# Mutational analysis of a minibinder against a MarR family regulator

The target is a DNA-binding MarR family transcriptional regulator from Marinomonas.

Target sequence: MKENIGESVHRLLHLYRHQVRSAALEANVSMPVTHIRSLKCVNKINNCSAKDISDRLSLDKSQVTRVLKELLTSNYITKVRNPENHRSQLLSLTDLGHEQLSKITTLEQAAVERMTRNLTDQQINDFIRISDTMISDCVSLSKCDKQN

Starting minibinder sequence: SRMLRKYLKLIKAAEGYPDAVYKIAKQYVKYLKKEGADQKIINAVTRSSDDADELIEILEELLQ

In silico complex, binder last:
Amino acid sequence: MKENIGESVHRLLHLYRHQVRSAALEANVSMPVTHIRSLKCVNKINNCSAKDISDRLSLDKSQVTRVLKELLTSNYITKVRNPENHRSQLLSLTDLGHEQLSKITTLEQAAVERMTRNLTDQQINDFIRISDTMISDCVSLSKCDKQN
Amino acid sequence: SRMLRKYLKLIKAAEGYPDAVYKIAKQYVKYLKKEGADQKIINAVTRSSDDADELIEILEELLQ
């Protein structure tokens, strides 16, 4: 039974990726996934820097440089001054960046809705709770294994 | 087609090198546009240009 969890996780991730791709194609959205994830970082991380994106997404320097250059050129993000470190620049979404991210988030939610349409709210909440438990237990064992 | 098999082979060889995968994907997009390929195919390749695994899936589906 535990052996099947790994396969189920792989199959579920593959289904999610496929559903999002299908939704994006239907909406004629072609922005690369790495660019989308970078926009999400700029939106979520206060005072977001290129290093924050590199660390969060596990991208190397050349990938981040290329992605940010393309997002800047397309006017989805803009540079803002870093008052605490003038050698690094902070990133912010433009209005166009916010609009694009909202469109993409709507597509992702539609994919999630299709994947969960035959689940009850209780089943969805149980899935989230079970997933959080598995994540938390791995973190807790790392932190507290000396005491326990 | 022969070009599809060529690009699939190039992408597989570039696995683990995201900038190389990106360049190959952009070249394939240019080829697809020149040949008048379906916009859905062009968009799918563009969207996945940094992801070798996804590109391989797309191109293998096109071979069928």

All structures and effects on binding are computed rather than measured, and reflect how a predictive model judges each interface.

(1) With Arg47Tyr in helix 3 of the binder, the modelled complex seems far more tightly bound. The starting design has no reliable placement on the target, whereas the mutant settles with Tyr47 against target Arg21, Ala24, Leu25, Val33 and Ile36, its backbone hydrogen-bonded to that of Val33. An aromatic ring plausibly suits this largely nonpolar patch better than a positive side chain, which would also lie near target Arg21. This mutant becomes the template, the design on which further mutations are made.

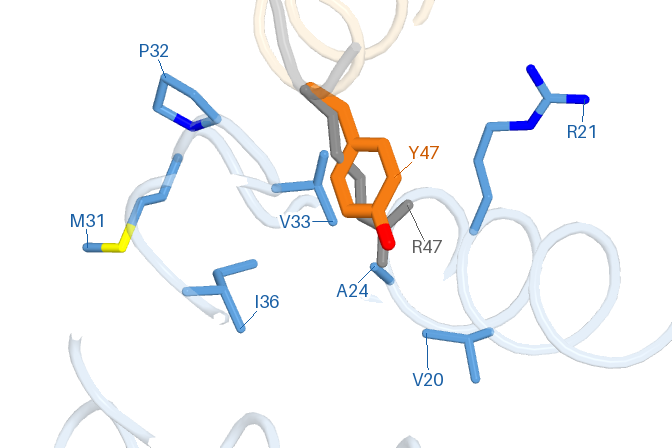
Arg47Tyr, with the old side chain in gray, the new one in orange and target residues, including Arg21, Ala24, Val33 and Ile36, in blue. Only one of the repeated predictions is pictured each time, with dashes for its possible hydrogen bonds; some don't hold up in repeat predictions, and the text doesn't count them.

(2) Carrying Tyr22Trp in helix 2 and Glu57Leu in helix 4, the binder is predicted to be much weaker than the template. In the template, Tyr22 rests on target His35, Arg66 and Glu70 and hydrogen-bonds to Glu70, while binder Glu57 only grazes target Arg21. The mutant cannot be placed with confidence. Tryptophan is bulkier and lacks the tyrosine hydroxyl, which may spoil the fit, but its effect cannot be separated from that of Leu57. Neither mutation is kept.

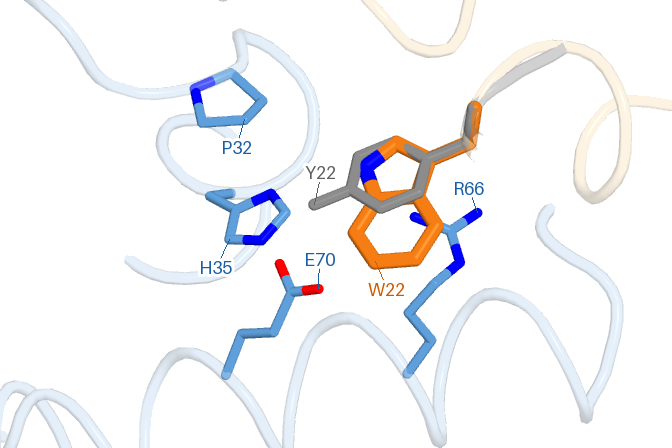
Tyr22Trp laid onto the template's pose, with target Pro32, His35, Arg66 and Glu70.

(3) Pro18Asp and Tyr22Leu, both in helix 2, leave the binder's predicted hold on the target far looser. The template sets Pro18 against target Gln63 and Tyr22 against target His35, Arg66 and Glu70, but no dependable arrangement emerges for the mutant. Leucine offers neither a flat ring nor a hydrogen bond to target Glu70, and aspartate puts a charge where proline supplies nonpolar packing. Either change could be responsible, and the template is unchanged.

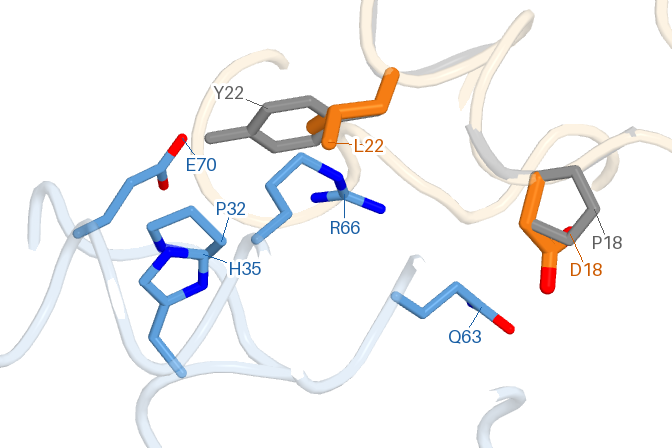
Tyr22Leu and Pro18Asp laid onto the template's pose, with target Pro32, His35, Gln63, Arg66 and Glu70.

(4) With Thr46Ile and Ser48Asn in helix 3, the binder is expected to hold the target more firmly. Binder Thr46 lies against Met31 and Pro32 in a target loop, and Ile46 keeps these contacts while extending to target Ser30. Binder residue 48 only brushes target Arg21, whether it is serine or asparagine. Fuller coverage of the loop by the larger, nonpolar isoleucine is a reasonable explanation, although neither mutation is tested alone. Both enter the template.

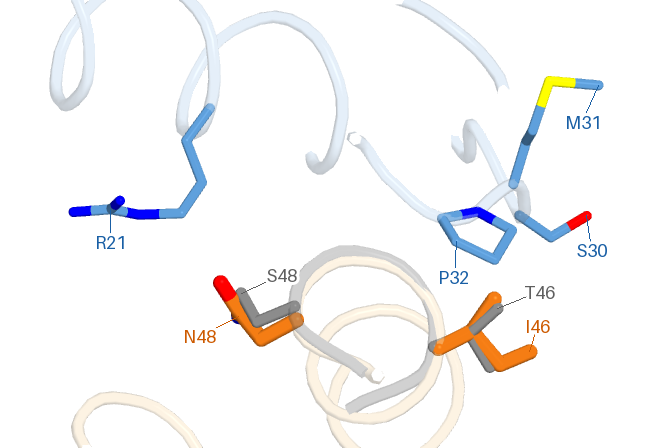
Thr46Ile and Ser48Asn, with target Arg21, Ser30, Met31 and Pro32.

(5) When Tyr22Leu and Ile46Lys are introduced into the template, predicted binding declines sharply. The mutant has no well-defined position on the target. Leu22 again removes the ring and hydroxyl that engage target His35, Arg66 and Glu70, while Lys46 puts a flexible, charged side chain where isoleucine covers target Ser30, Met31 and Pro32. The pair may therefore weaken the footing of both binder helices 2 and 3, and it is discarded.

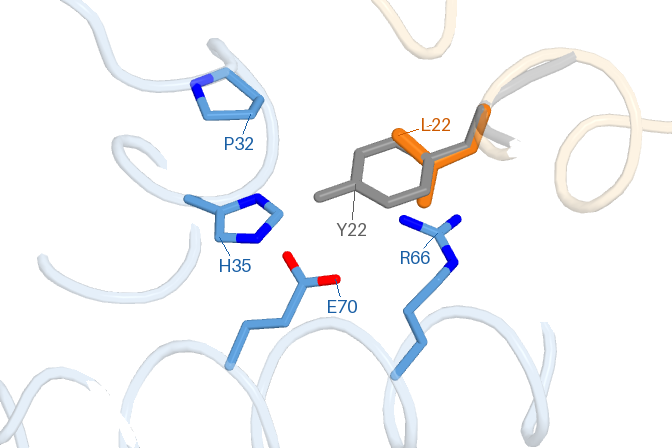
Tyr22Leu superimposed on the template's pose, with target Pro32, His35, Arg66 and Glu70.

(6) With Lys23Arg in binder helix 2, the modelled complex seems about as tightly bound as before. Neither side chain makes lasting contact with the target, and the positive charge is conserved, so the interface presumably changes little. The template retains Lys23.

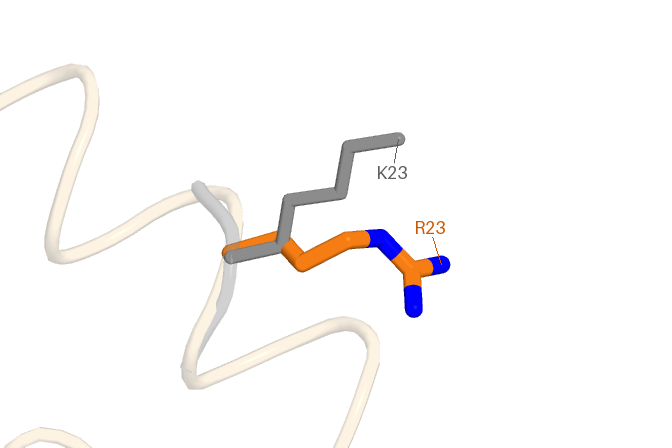
Lys23Arg, with no target residue close enough to be drawn.

(7) Carrying Lys26Ser in helix 2 and Asp50Ser in the loop after helix 3, the binder is computed to be far weaker than the template. Binder Asp50 forms a hydrogen bond with target Thr34 and a salt bridge with target Arg66, whereas Ser50 keeps only a faint contact with Thr34. Binder Ser26 also gives up the marginal contact of Lys26 with target Glu70. Loss of the carboxylate at position 50 looks the likelier cause, since a short, neutral serine cannot replace a salt bridge, but this mutant does not isolate it. Neither change is kept.

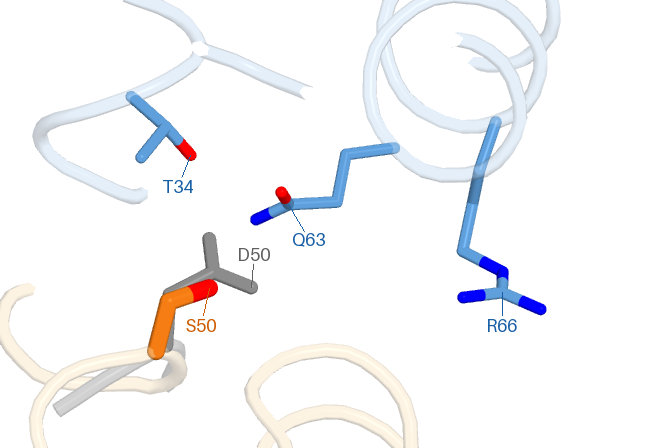
Asp50Ser, with target Thr34, Gln63 and Arg66.

(8) Pro18Thr and Tyr47Met leave the binder's modelled grip much looser than the template's. Binder Thr18 still meets target Gln63, as proline does. Met47 preserves the backbone hydrogen bond to target Val33 and the packing against target Arg21 and Val33, but loses the tyrosine's contacts with target Ala24 and Ile36. Elsewhere, binder Asn43 leaves target Ser30, binder Asp51 gains a salt bridge with target Arg17, and binder Asp19 is no longer close to the like charge of target Asp60. The slimmer methionine may fill the patch too poorly for these apparently helpful charge changes to compensate, though Thr18 could also contribute. The template stands.

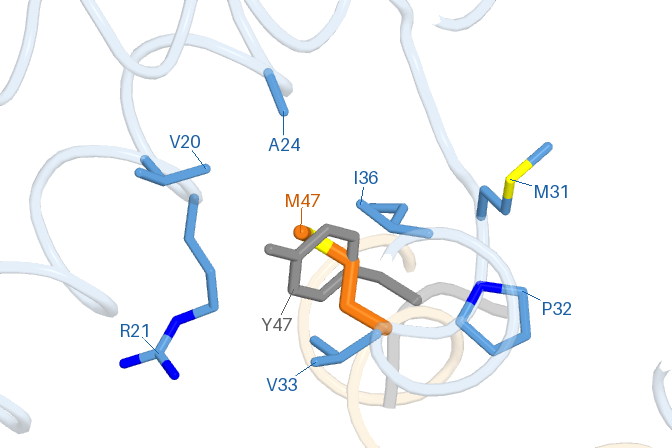
Tyr47Met, with target residues including Arg21, Ala24, Val33 and Ile36.

(9) With Asp19Asn in helix 2 and the reversion Tyr47Arg, the binder is predicted to hold the target far less firmly. Arg47 keeps the backbone hydrogen bond and packing with target Val33, but not the ring's contacts with target Arg21, Ala24 and Ile36. Binder Asn19 removes the like-charge pairing with target Asp60 and still hydrogen-bonds to target Ser62, while the salt bridge to target Arg66 gives way to a hydrogen bond and packing. In addition, binder Asp50 switches its hydrogen bond from target Thr34 to Gln63, binder Glu54 pairs with target Arg17, and binder Asn43 loses target Ser30. As in mutant 8, new polar contacts seem a poor substitute for packing at position 47, although the share due to Asn19 is unknown. Both mutations are dropped.

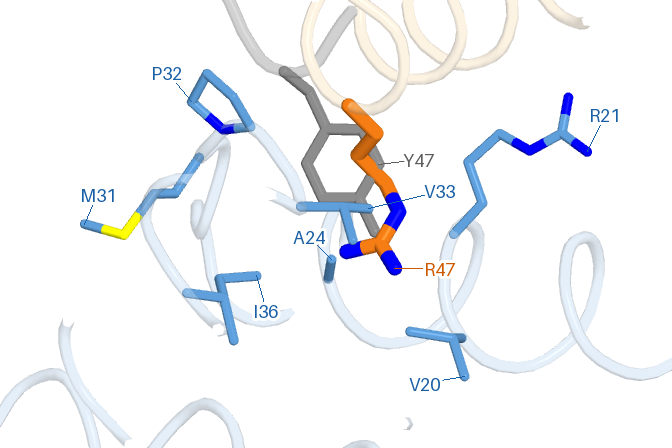
Tyr47Arg, with target residues including Arg21, Ala24, Val33 and Ile36.

(10) When Asn43Lys and Ala44Lys are introduced into helix 3 of the template, computed binding falls steeply. Binder residue 43 trades its contact with target Ser30 for packing against target Leu25 and a hydrogen bond to target Asn28. Binder Ala44 sits against that same leucine, which Lys44 hardly reaches, and binder Tyr47 loses contact with target Ala24. Long, charged side chains here may keep the helix from seating closely on the nonpolar surface. The template keeps Asn43 and Ala44.

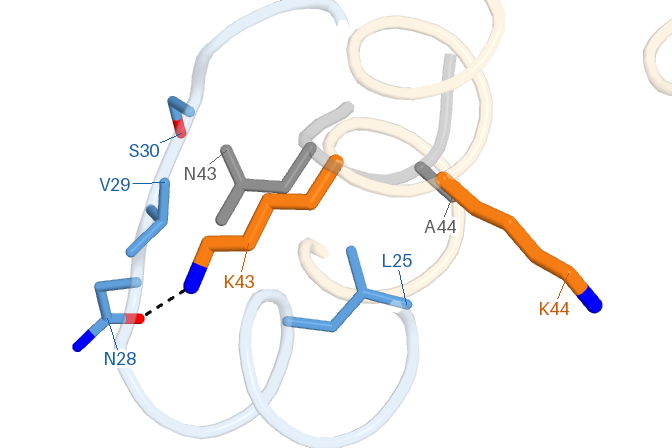
Asn43Lys and Ala44Lys, with target Leu25, Asn28, Val29 and Ser30.

(11) With Asn43Phe and Asp50Asn in the binder, the predicted complex seems far more loosely bound. No trustworthy binding geometry is found, so the new contacts are unknown. Asn50 resembles aspartate in shape but lacks the charge for the salt bridge to target Arg66, and Phe43 may be too bulky where asparagine meets target Ser30. The result agrees with mutant 7 in suggesting a need for an acid at position 50, again without isolating it. The template is unchanged.

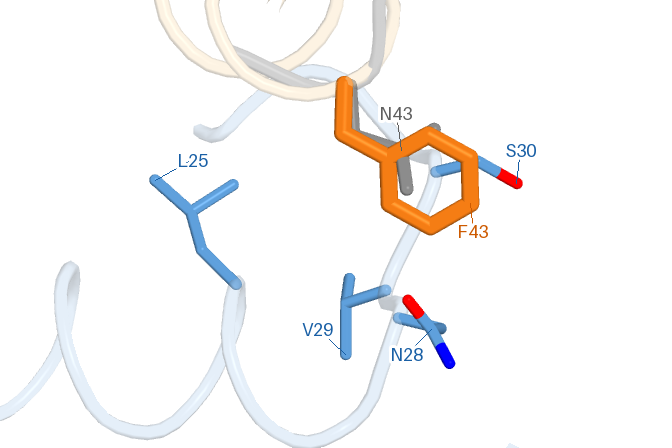
Asn43Phe laid onto the template's pose, with target Leu25, Asn28, Val29 and Ser30.

(12) Carrying Gly36Lys, the binder is expected to be little different in strength from the template. The residue lies in the loop between binder helices 2 and 3 and has no persistent target contact as either glycine or lysine. The added side chain appears to be tolerated without benefit and is not carried forward.

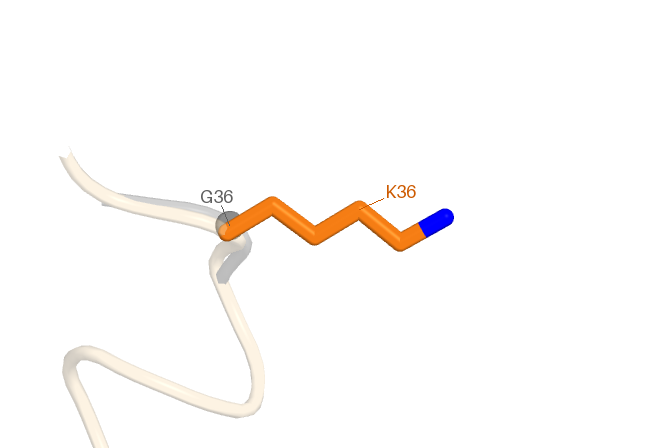
Gly36Lys, with no target residue near enough to be shown.

(13) Glu15Lys, in the loop before helix 2, and Glu61Lys, in helix 4, leave the binder's predicted hold on the target tighter. Neither position steadily touches the target before or after mutation, so direct contacts do not explain the gain. The pair makes the binder more positive, which might alter longer-range electrostatics or the binder's own conformation. Both lysines join the template.

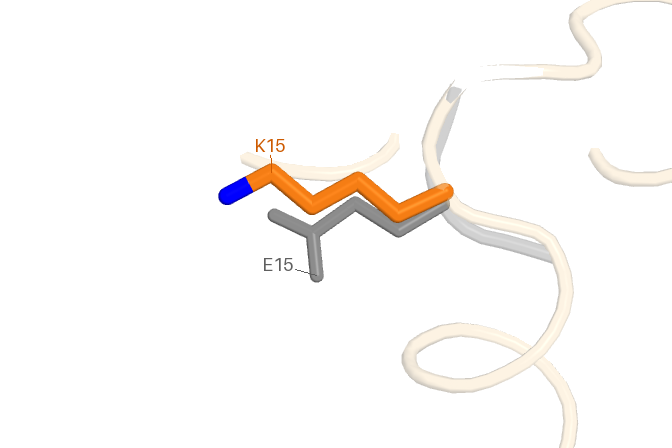
Glu15Lys, with no target residue close enough to be drawn.

(14) With Tyr47Glu, the binder is modelled as holding the target much less firmly. In the current template, Tyr47 lies against target Arg21, Leu25 and Val33 and retains its backbone hydrogen bond to Val33. With glutamate, the binder no longer finds a convincing position. Although an acid could in principle pair with target Arg21, this single mutation suggests that the patch depends on broad, uncharged packing. Tyr47 is retained.

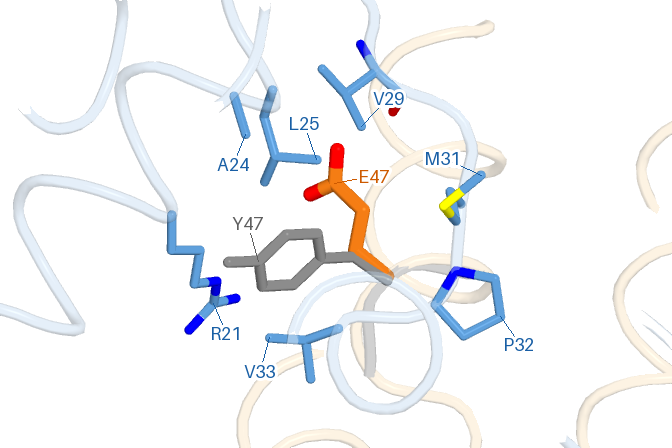
Tyr47Glu laid onto the template's pose, with target residues including Arg21, Ala24, Leu25 and Val33.

(15) When Tyr22Leu and Tyr47Trp are introduced into the template, predicted binding drops greatly. The template's tyrosines engage target His35, Arg66 and Glu70 from position 22 and target Arg21, Leu25 and Val33 from position 47, whereas the mutant's placement is uncertain. Tryptophan is aromatic but may be too large for its site. However, the earlier mutants containing Leu22 also fare badly, so this one says little about Trp47 itself. Neither mutation is adopted.

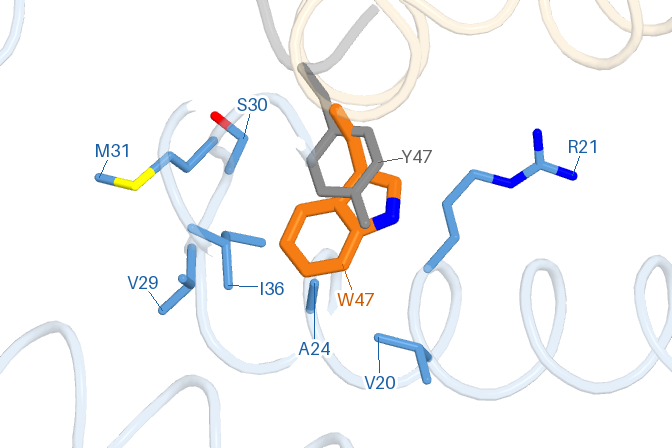
Tyr47Trp, with target residues including Val20, Arg21, Ala24, Met31 and Ile36.

(16) With Tyr22Gln in the binder, the computed complex seems much more loosely bound. Gln22 still lies against target Arg66, but loses the tyrosine's packing with target His35 and Glu70 and its hydrogen bond to Glu70. A new salt bridge from binder Lys40 to target Glu26 and contact between binder Ala44 and target Leu25 do not make up the difference. Because glutamine can also donate hydrogen bonds, this isolated change suggests that the site needs the reach and flat surface of tyrosine as well as a polar tip. The template keeps Tyr22.

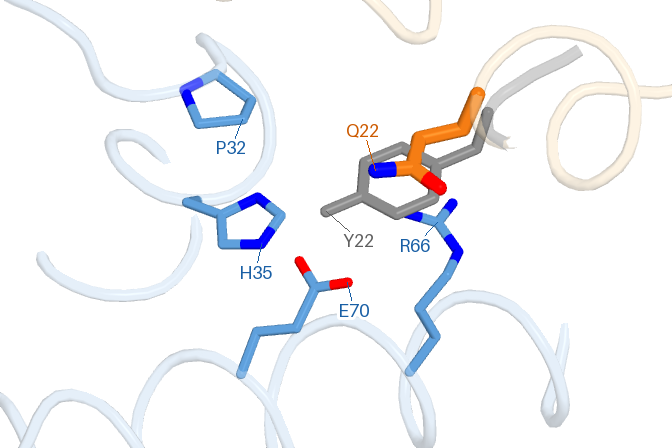
Tyr22Gln, with target Pro32, His35, Arg66 and Glu70.

(17) Carrying Lys26Thr and Tyr47Gly, the binder is predicted to be far weaker than the template. The mutant has no reliable bound arrangement. Binder Lys26 only skims target Glu70, whereas Tyr47 packs against target Arg21, Leu25 and Val33. Glycine could still offer the backbone hydrogen bond, but it removes the side chain and tends to destabilize helices. It is thus the more probable cause, although an effect of Thr26 is not excluded. Both mutations are discarded.

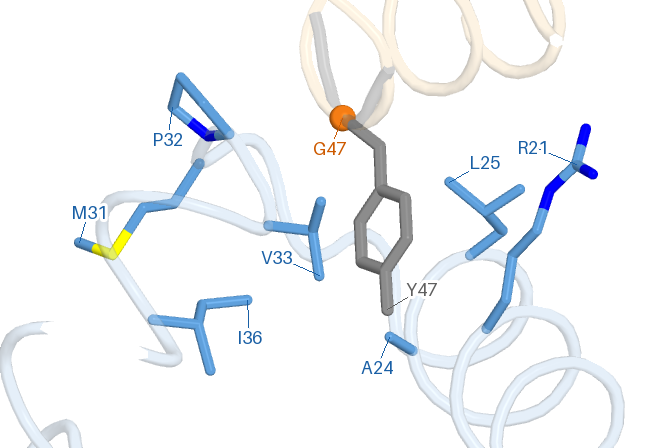
Tyr47Gly laid onto the template's pose, with target residues including Arg21, Leu25, Val33 and Ile36.

The best design overall is mutant 13, which carries Glu15Lys, Thr46Ile, Arg47Tyr, Ser48Asn and Glu61Lys. Its interface is modelled with confidence, and it is predicted to bind far better than the starting design.

Final sequence: SRMLRKYLKLIKAAKGYPDAVYKIAKQYVKYLKKEGADQKIINAVIYNSDDADELIEILEKLLQ

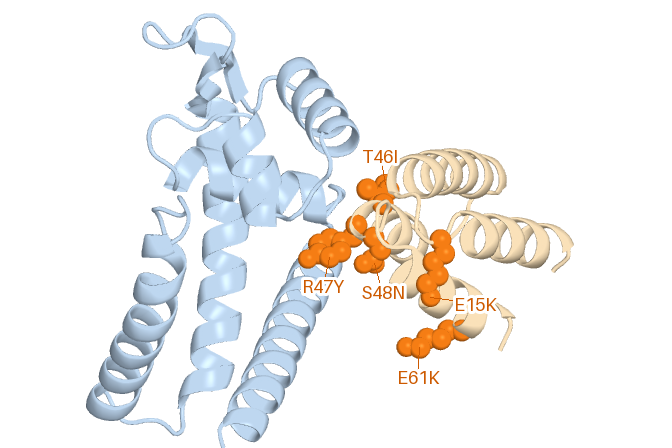
The whole final complex, with the target in pale blue, the binder in pale orange and the side chains that differ from the start as orange spheres.

The predictions favor a binder anchored by tyrosines at positions 47 and 22, each supported by single mutations. Tyr47 covers target Arg21, Leu25 and Val33 and hydrogen-bonds to Val33 through its backbone, a bond that appears insufficient without the ring's packing. Tyr22 lies across target His35, Arg66 and Glu70 and hydrogen-bonds to Glu70.

Around these anchors, where the evidence comes from paired mutations, the favored binder has a nonpolar Ile46 on the target loop from Ser30 to Pro32, compact residues at positions 43 and 44, and an acidic Asp50 facing target Thr34 and Arg66. The modelled interface is completed by binder Pro18 against target Gln63, binder Asp19 bonding to target Ser62 and Arg66 despite the nearby target Asp60, and an untested salt bridge from binder Glu54 to target Arg21. Lysines at binder positions 15 and 61 are favored as a pair, for reasons the contacts do not reveal. The predictions argue against replacing either tyrosine and, less certainly, against neutralizing Asp50 or placing lysines at binder positions 43, 44 and 46.